# An antibody Fv against a YmaF family protein

The target was a YmaF family protein from Sporomusaceae.

Target sequence: MFMKEEDRKGPVMDERDTCRELVHVHIYQTITQVADGHNHSILGVSAPARMTNGTHVHCLKGRTSFVEGHWHAYDVYTGPAVSMGDGTHIHYYNGTTSEVEDHEHDFSGATNVAPDIIRAQVKNNLPREDEE

Starting Fv: VH: DVQLQESGPSLVKPSQTLSLTCSVTGDSITNNVWSWIRKFPGNRLEYMGYVSTSGDIYYNPSLKSRISITRDTSKNQYYLDLNSVTTEDTATYYCANIYKGYWGQGTLVTVSA VL: DIVLTQSPATLSVTPGNSVSLSCRASQSIKNLLHWYQQKSHESPRLLIKYALELQSGIPSRFRGRGRGTRFRLSINSVETEDFGMYFCQQTFPDPSTFGGGTKLEIK

Backbone model:
Amino acid sequence: MFMKEEDRKGPVMDERDTCRELVHVHIYQTITQVADGHNHSILGVSAPARMTNGTHVHCLKGRTSFVEGHWHAYDVYTGPAVSMGDGTHIHYYNGTTSEVEDHEHDFSGATNVAPDIIRAQVKNNLPREDEE
Amino acid sequence: DVQLQESGPSLVKPSQTLSLTCSVTGDSITNNVWSWIRKFPGNRLEYMGYVSTSGDIYYNPSLKSRISITRDTSKNQYYLDLNSVTTEDTATYYCANIYKGYWGQGTLVTVSA
Amino acid sequence: DIVLTQSPATLSVTPGNSVSLSCRASQSIKNLLHWYQQKSHESPRLLIKYALELQSGIPSRFRGRGRGTRFRLSINSVETEDFGMYFCQQTFPDPSTFGGGTKLEIK
């Protein structure tokens, strides 16, 4: 008897699925809210996925643009993966920067899309052994 | 318009298995992470576990081998089984999607001889 | 497990005044802290997610702040409908845990 179509299975992870989540990243960019008369740009590449609560999140960590003689640090997790319905997903995020010169900035945004598949499958004759 | 509804017995005897069903309407259960959470007398909340969009399961270590969470995508339901219950398992049980803020109405399960 | 400590346990307020509720984590949870309201005989209602983000449909008098280990929920000009229990929850690392709650009651 083939297993039922229903997803009444325990925690079973395909090796490909595990690798996909471990290696994929997102690009993010946003502008902070105004504080102390200015704002900053945030641009970066997320850390690899971390599994949590049945989805995954990414750490966004870095420094803002240099504005008004300073920059701020940021270090937040994104929200969960949000499916786009086509085998890709994004993450929303929000946070507050470090405090510098008696102020901080709130920020929010969405990452770019990333495929649910960690890497594109190669179907032709590339320098790899898979002759696809 | 997503709705969750718990169903199952309201009274379970000690040493038996507590079995609950969460029926989800308004969305496919494969589109979200679905959780079981319980609230003890005295307002203490405990996260029990989840089933992910891909069908992966997580159990709170405090419940270890006593808990089982499964789902049935054709019925759009997911389930909780808690084995070997004691009176300390008396609580209101909720099914929920914590990321979207969807919660069922809750069902009180009393464990008593 | 991450311990979330809410204070005060009970907070009495006259409608129209503002309040602030505290949630402290035993270690950094960055921004993965969420706030719920639960009134008698109701299911929890999500108010704030990711420390700062107001859930759709929640009045703007609710505001979340904080990062790392210290978080606050503010309610500007408390209304009679706001009385009830307030819980904080963290969602990373596993297992997710909840605070012990703050009861907001009429003075």

All structures and binding changes described here came from a model's predictions for each variant, and none was measured.

## The loops around the target's N53 and G54

Trial 1, H:V33R + L:Y50F, was far less likely to bind than the starting design, by the model. (H: and L: mark the heavy and light chains, each numbered sequentially; target residues have no prefix.) H:V33 in CDR-H1 had rested against G54, and L:Y50 in CDR-L2 against G79 and P80, but the variant could not be placed reliably. A long, charged arginine may have fitted poorly so close to the target's backbone, although the lost tyrosine hydroxyl could also have mattered.

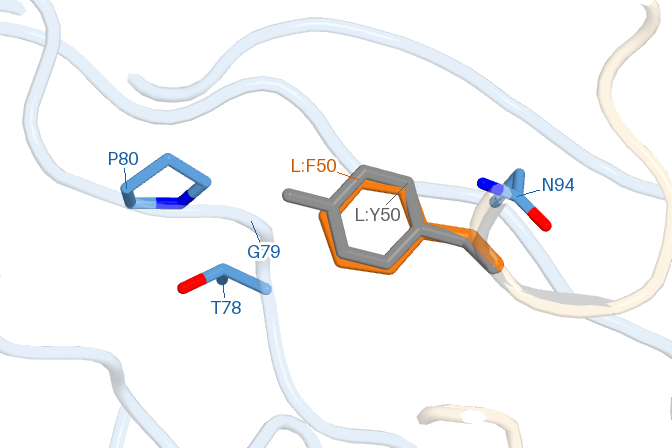
L:Y50F near T78, G79, P80 and N94, laid onto the earlier pose, with the old side chain gray, the new one orange and target residues blue. Here and below, any dashes link polar atoms that lie close in one sampled model; the discussion ignores those that don't recur across predictions.

In trial 2, H:N31A + L:T91L lowered the predicted likelihood of binding. H:N31 had made no consistent contact, whereas L:T91 in CDR-L3 had hydrogen-bonded through its backbone to T52 and N53. Leucine keeps those backbone groups, but its bulk might have displaced them. With no dependable pose, the cause stayed uncertain.

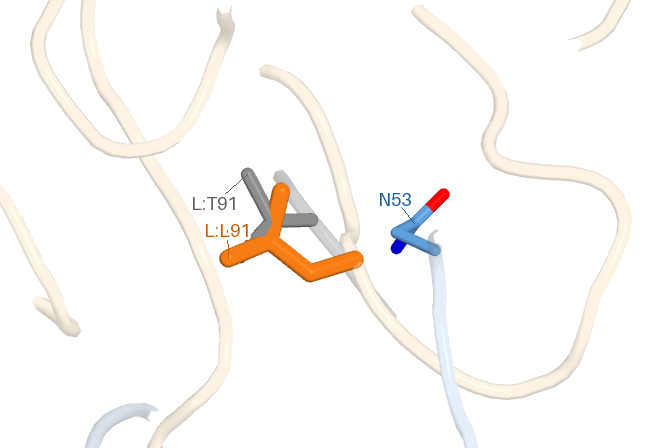
L:T91L beside N53.

Trial 3, H:Y50W + H:Y99L, was about as likely to bind, by the model. H:Y50 in CDR-H2 had lain against N53 and G54 and hydrogen-bonded to the G54 backbone; in a shifted pose, tryptophan contacted and hydrogen-bonded to N53 instead. In CDR-H3, leucine only grazed N53, where H:Y99 had reached N53, T55 and P80. Tryptophan, also aromatic and a hydrogen-bond donor, may have been a fair substitute. The starting Fv remained the working design.

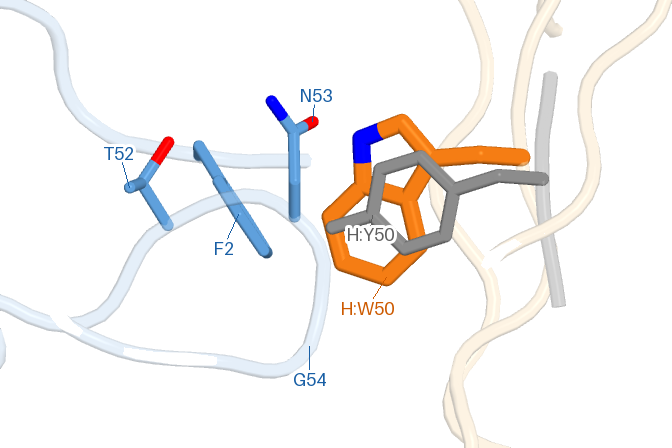
H:Y50W with F2, T52, N53 and G54.

With H:V33P + L:P93T in trial 4, the model judged binding more likely. Proline, compact like valine, stayed against G54, and the new threonine in CDR-L3 brushed R50. As the pose moved, L:F92 gained a backbone hydrogen bond to R50 but left T52, and L:K30 left V76. Removing the light-chain proline may have let that loop settle differently, though neither mutation was tested alone. This variant became the working design.

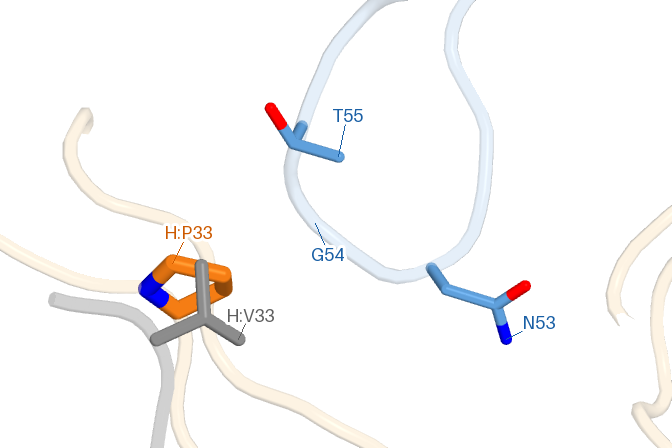
H:V33P with N53, G54 and T55.

## The light chain along the target's Y77 and G95

Trial 5, L:L32D + L:L52F, made binding far less likely than for the working design, by the model. L:L32 in CDR-L1 had leaned on Y77, and L:L52 in CDR-L2 on G95; the variant had no trustworthy pose. Aspartate would put a charge against an aromatic ring, close to the acidic D75, while a rigid phenylalanine might crowd the strand at G95. Either could explain the loss.

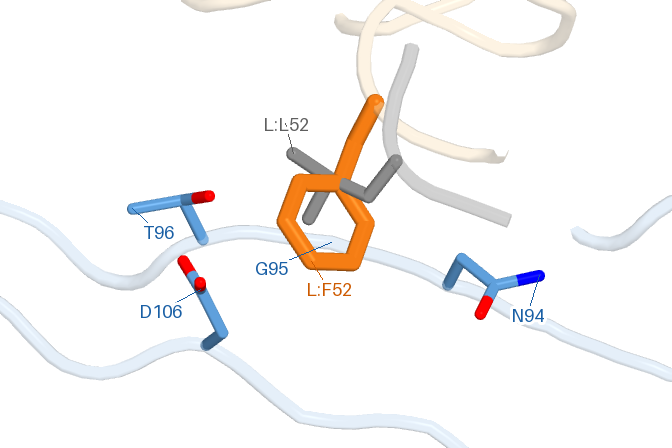
L:L52F with N94, G95, T96 and D106.

The predicted chance of binding fell sharply with H:Y50S + L:K30Q in trial 6. Serine was probably too small to cover N53 and G54 as tyrosine had. Glutamine lacked the charge with which L:K30, lying along D75 and Y77 from CDR-L1, had formed a salt bridge to D75. No reliable pose emerged, and the two effects could not be separated.

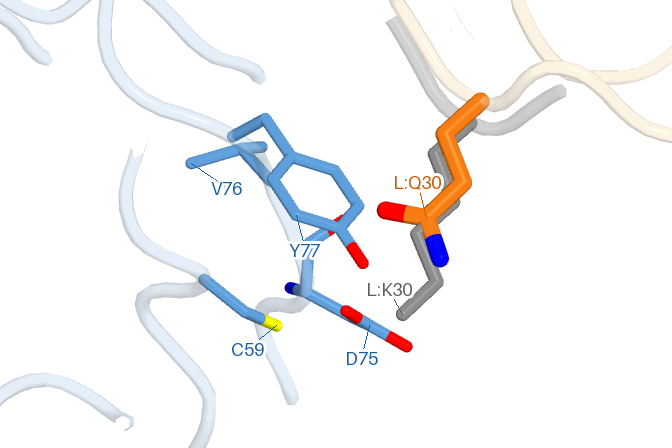
L:K30Q with C59, D75, V76 and Y77.

Trial 7 combined L:K30I + L:F92E and was less likely to bind, by the model. Isoleucine could not keep the D75 salt bridge, and glutamate removed the ring that L:F92 had set against Y77. An acid might seem suited to the neighboring R50, but the existing hydrogen bond there came from the binder's backbone, and the model found no convincing arrangement for the variant.

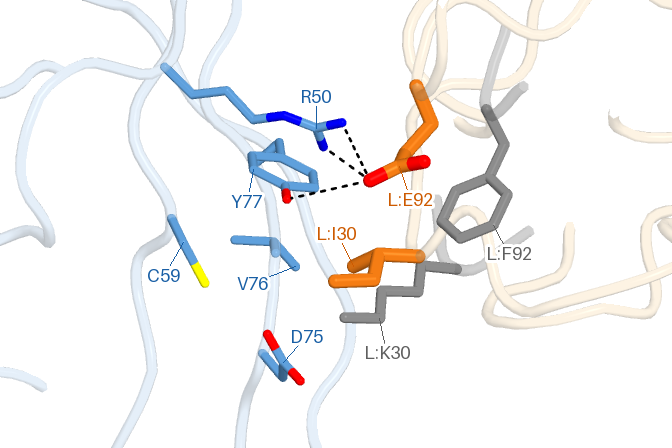
L:K30I and L:F92E with R50, C59, D75, V76 and Y77.

In trial 8, H:P33A + L:Y50V left the modelled likelihood of binding essentially unchanged, and the working design stood. Alanine still met G54, but valine only skimmed T78 and G79, where tyrosine had covered G79 and P80. Hydrogen bonds from H:Y99 to the T52 backbone and from L:D94 to N53 also disappeared. That L:Y50 could be spared here suggested, without proving, that arginine had been the greater problem in trial 1.

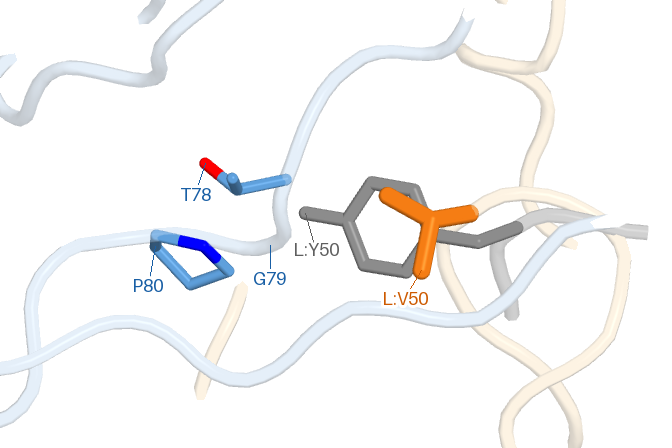
L:Y50V with T78, G79 and P80.

Trial 9, L:L32M + L:L52M, was more likely to bind, by the model, and became the working design. In an adjusted pose, L:M32 kept the contact with Y77, while L:M52 extended from G95 to N94 and D106. Methionine is hydrophobic like leucine but longer and unbranched, so it may have followed the surface better than the charged and rigid replacements of trial 5. The gain belonged to the pair.

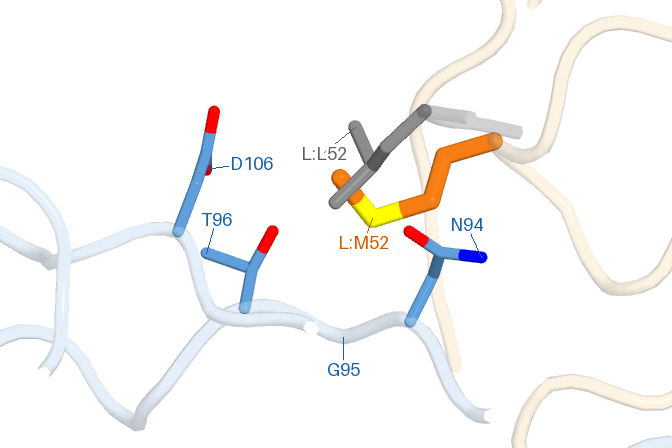
L:L52M with N94, G95, T96 and D106.

## The heavy-chain loops and their light-chain neighbors

For trial 10, H:I29V + H:I57V, the model found binding neither more nor less likely. Position H:29 had no lasting target contact with either residue, and shortening H:I57 in CDR-H2 removed only a faint touch on V12. The pose shifted, but both sites seemed peripheral, and the mutations were not kept.

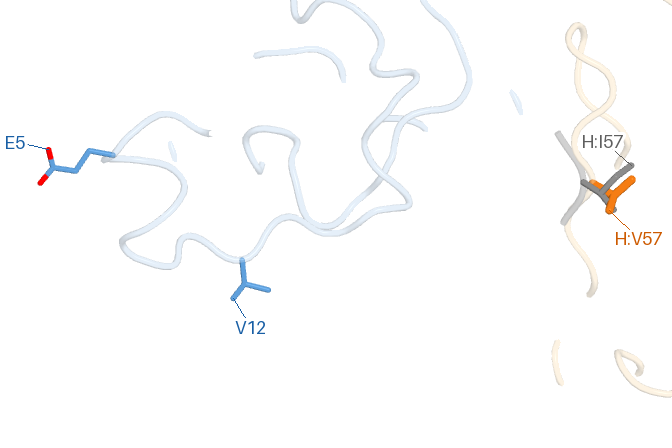
H:I57V with E5 and V12.

Trial 11, H:Y99H + L:A51V, raised the predicted likelihood of binding. H:Y99 had hydrogen-bonded to the T52 backbone and contacted N53, T55 and P80. With a change of pose, histidine kept N53 and T55, gave up P80 and hydrogen-bonded to the N53 backbone instead. Its smaller polar ring may have suited this loop, although L:V51, which made no steady contact, could have helped indirectly. Both entered the working design.

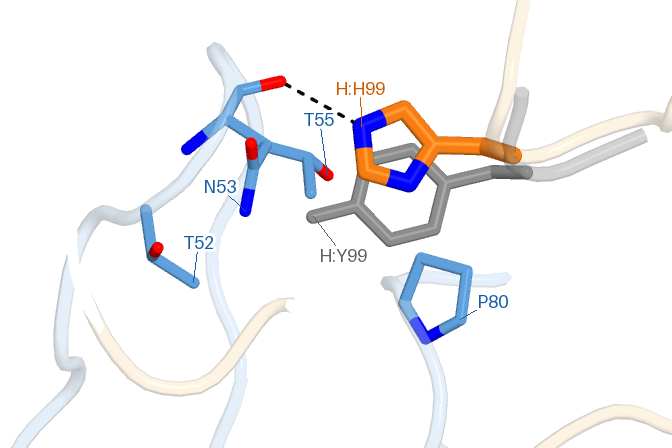
H:Y99H with T52, N53, T55 and P80.

With H:Y50M + L:D94Y, trial 12 was far less likely to bind, by the model. Methionine removed the ring lying over N53 and G54, and a bulky tyrosine replaced the CDR-L3 aspartate that had hydrogen-bonded to the N53 backbone. Disturbing two contacts with one target loop may explain why no credible pose remained.

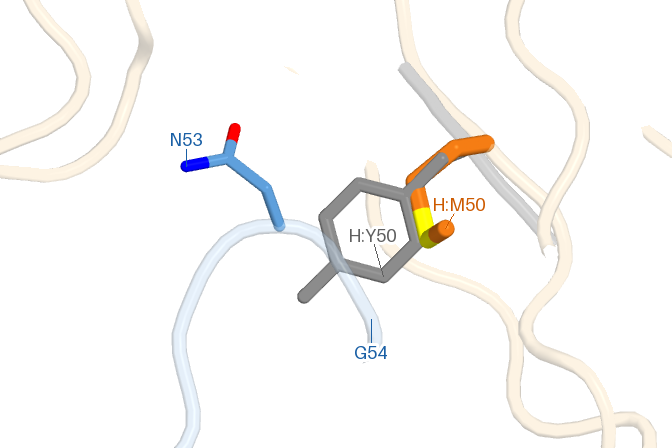
H:Y50M near N53 and G54, laid onto the earlier pose.

Trial 13, H:I98R + L:T93V, also made binding far less likely in the prediction. H:I98 in CDR-H3 had rested on N53, and arginine added hydrogen bonds to that residue, including its backbone. However, the pose moved, L:D94 lost its bond to the N53 backbone, and L:V93 kept only the light touch on R50, losing T52. Arginine may have displaced a better partner, but the contacts did not explain so large a drop.

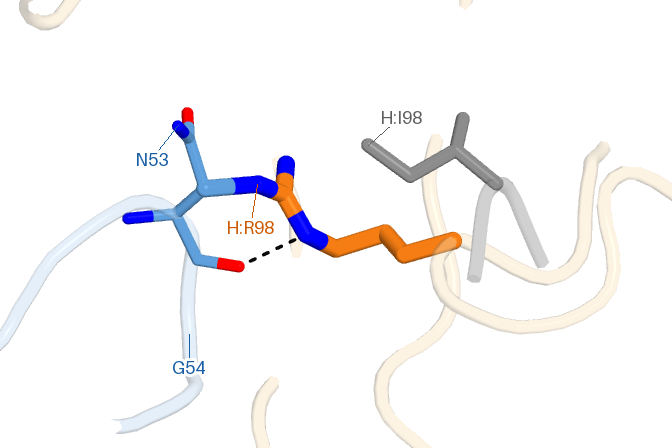
H:I98R with N53 and G54, the old binder laid onto the new pose.

In trial 14, H:P33V + H:S52D was more likely to bind, by the model. The restored valine and the new CDR-H2 aspartate both lay against G54, as their predecessors had, while L:T91 lost a backbone hydrogen bond to T52. These contacts offered no clear reason for the gain. The variant became the working design.

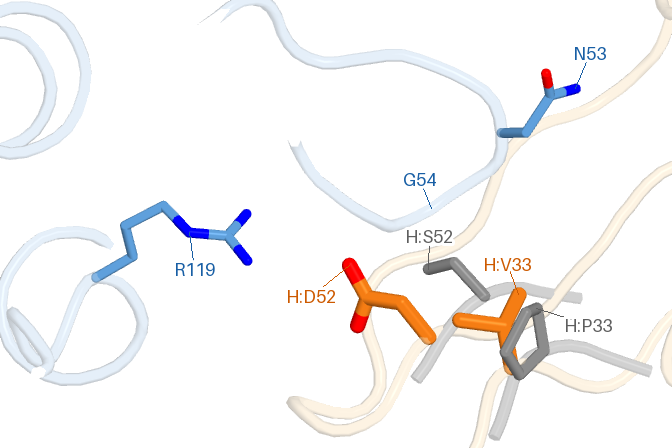
H:P33V and H:S52D with N53, G54 and R119.

## The interface as a whole

That variant was the best overall, with a confidently predicted interface, and was far more likely to bind than the starting Fv, by the model. It carried H:S52D + H:Y99H + L:L32M + L:A51V + L:L52M + L:P93T.

Final Fv: VH: DVQLQESGPSLVKPSQTLSLTCSVTGDSITNNVWSWIRKFPGNRLEYMGYVDTSGDIYYNPSLKSRISITRDTSKNQYYLDLNSVTTEDTATYYCANIHKGYWGQGTLVTVSA VL: DIVLTQSPATLSVTPGNSVSLSCRASQSIKNMLHWYQQKSHESPRLLIKYVMELQSGIPSRFRGRGRGTRFRLSINSVETEDFGMYFCQQTFTDPSTFGGGTKLEIK

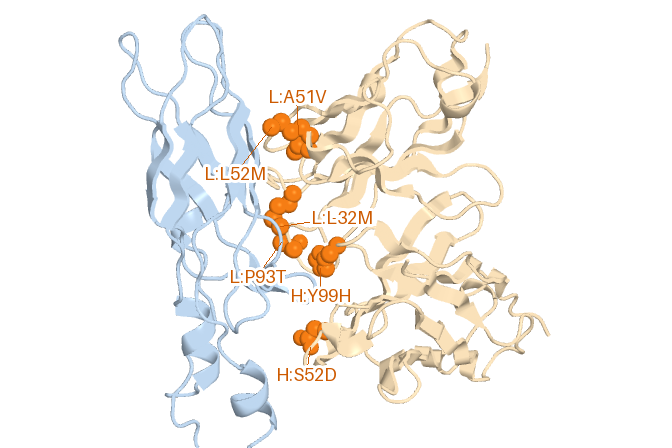
The whole final complex, with the target pale blue, the binder pale orange and side chains that differ from the start as orange spheres.

Around the target's N53 and G54, the predictions favored compact residues at H:33 and H:52, an aromatic ring at H:50, and hydrogen-bonding partners such as H:H99 and L:D94. Along Y77, they favored hydrophobic side chains at L:32 and L:92, with L:K30 pairing with D75. Near G95, they favored a flexible methionine at L:52. The hydrogen bonds from L:N31 to the Y77 and N94 backbones, and the salt bridges from framework L:R65 to E104 and D106 and L:R67 to E104, were present in both the starting and final designs but never tested.

Variants were disfavored when they put arginine at H:33 or H:98, bulk at L:91 or L:94, or acids against Y77, or when they removed the H:50 ring or the L:30 charge. Since all mutations came in pairs, these preferences remained inferences for any single position.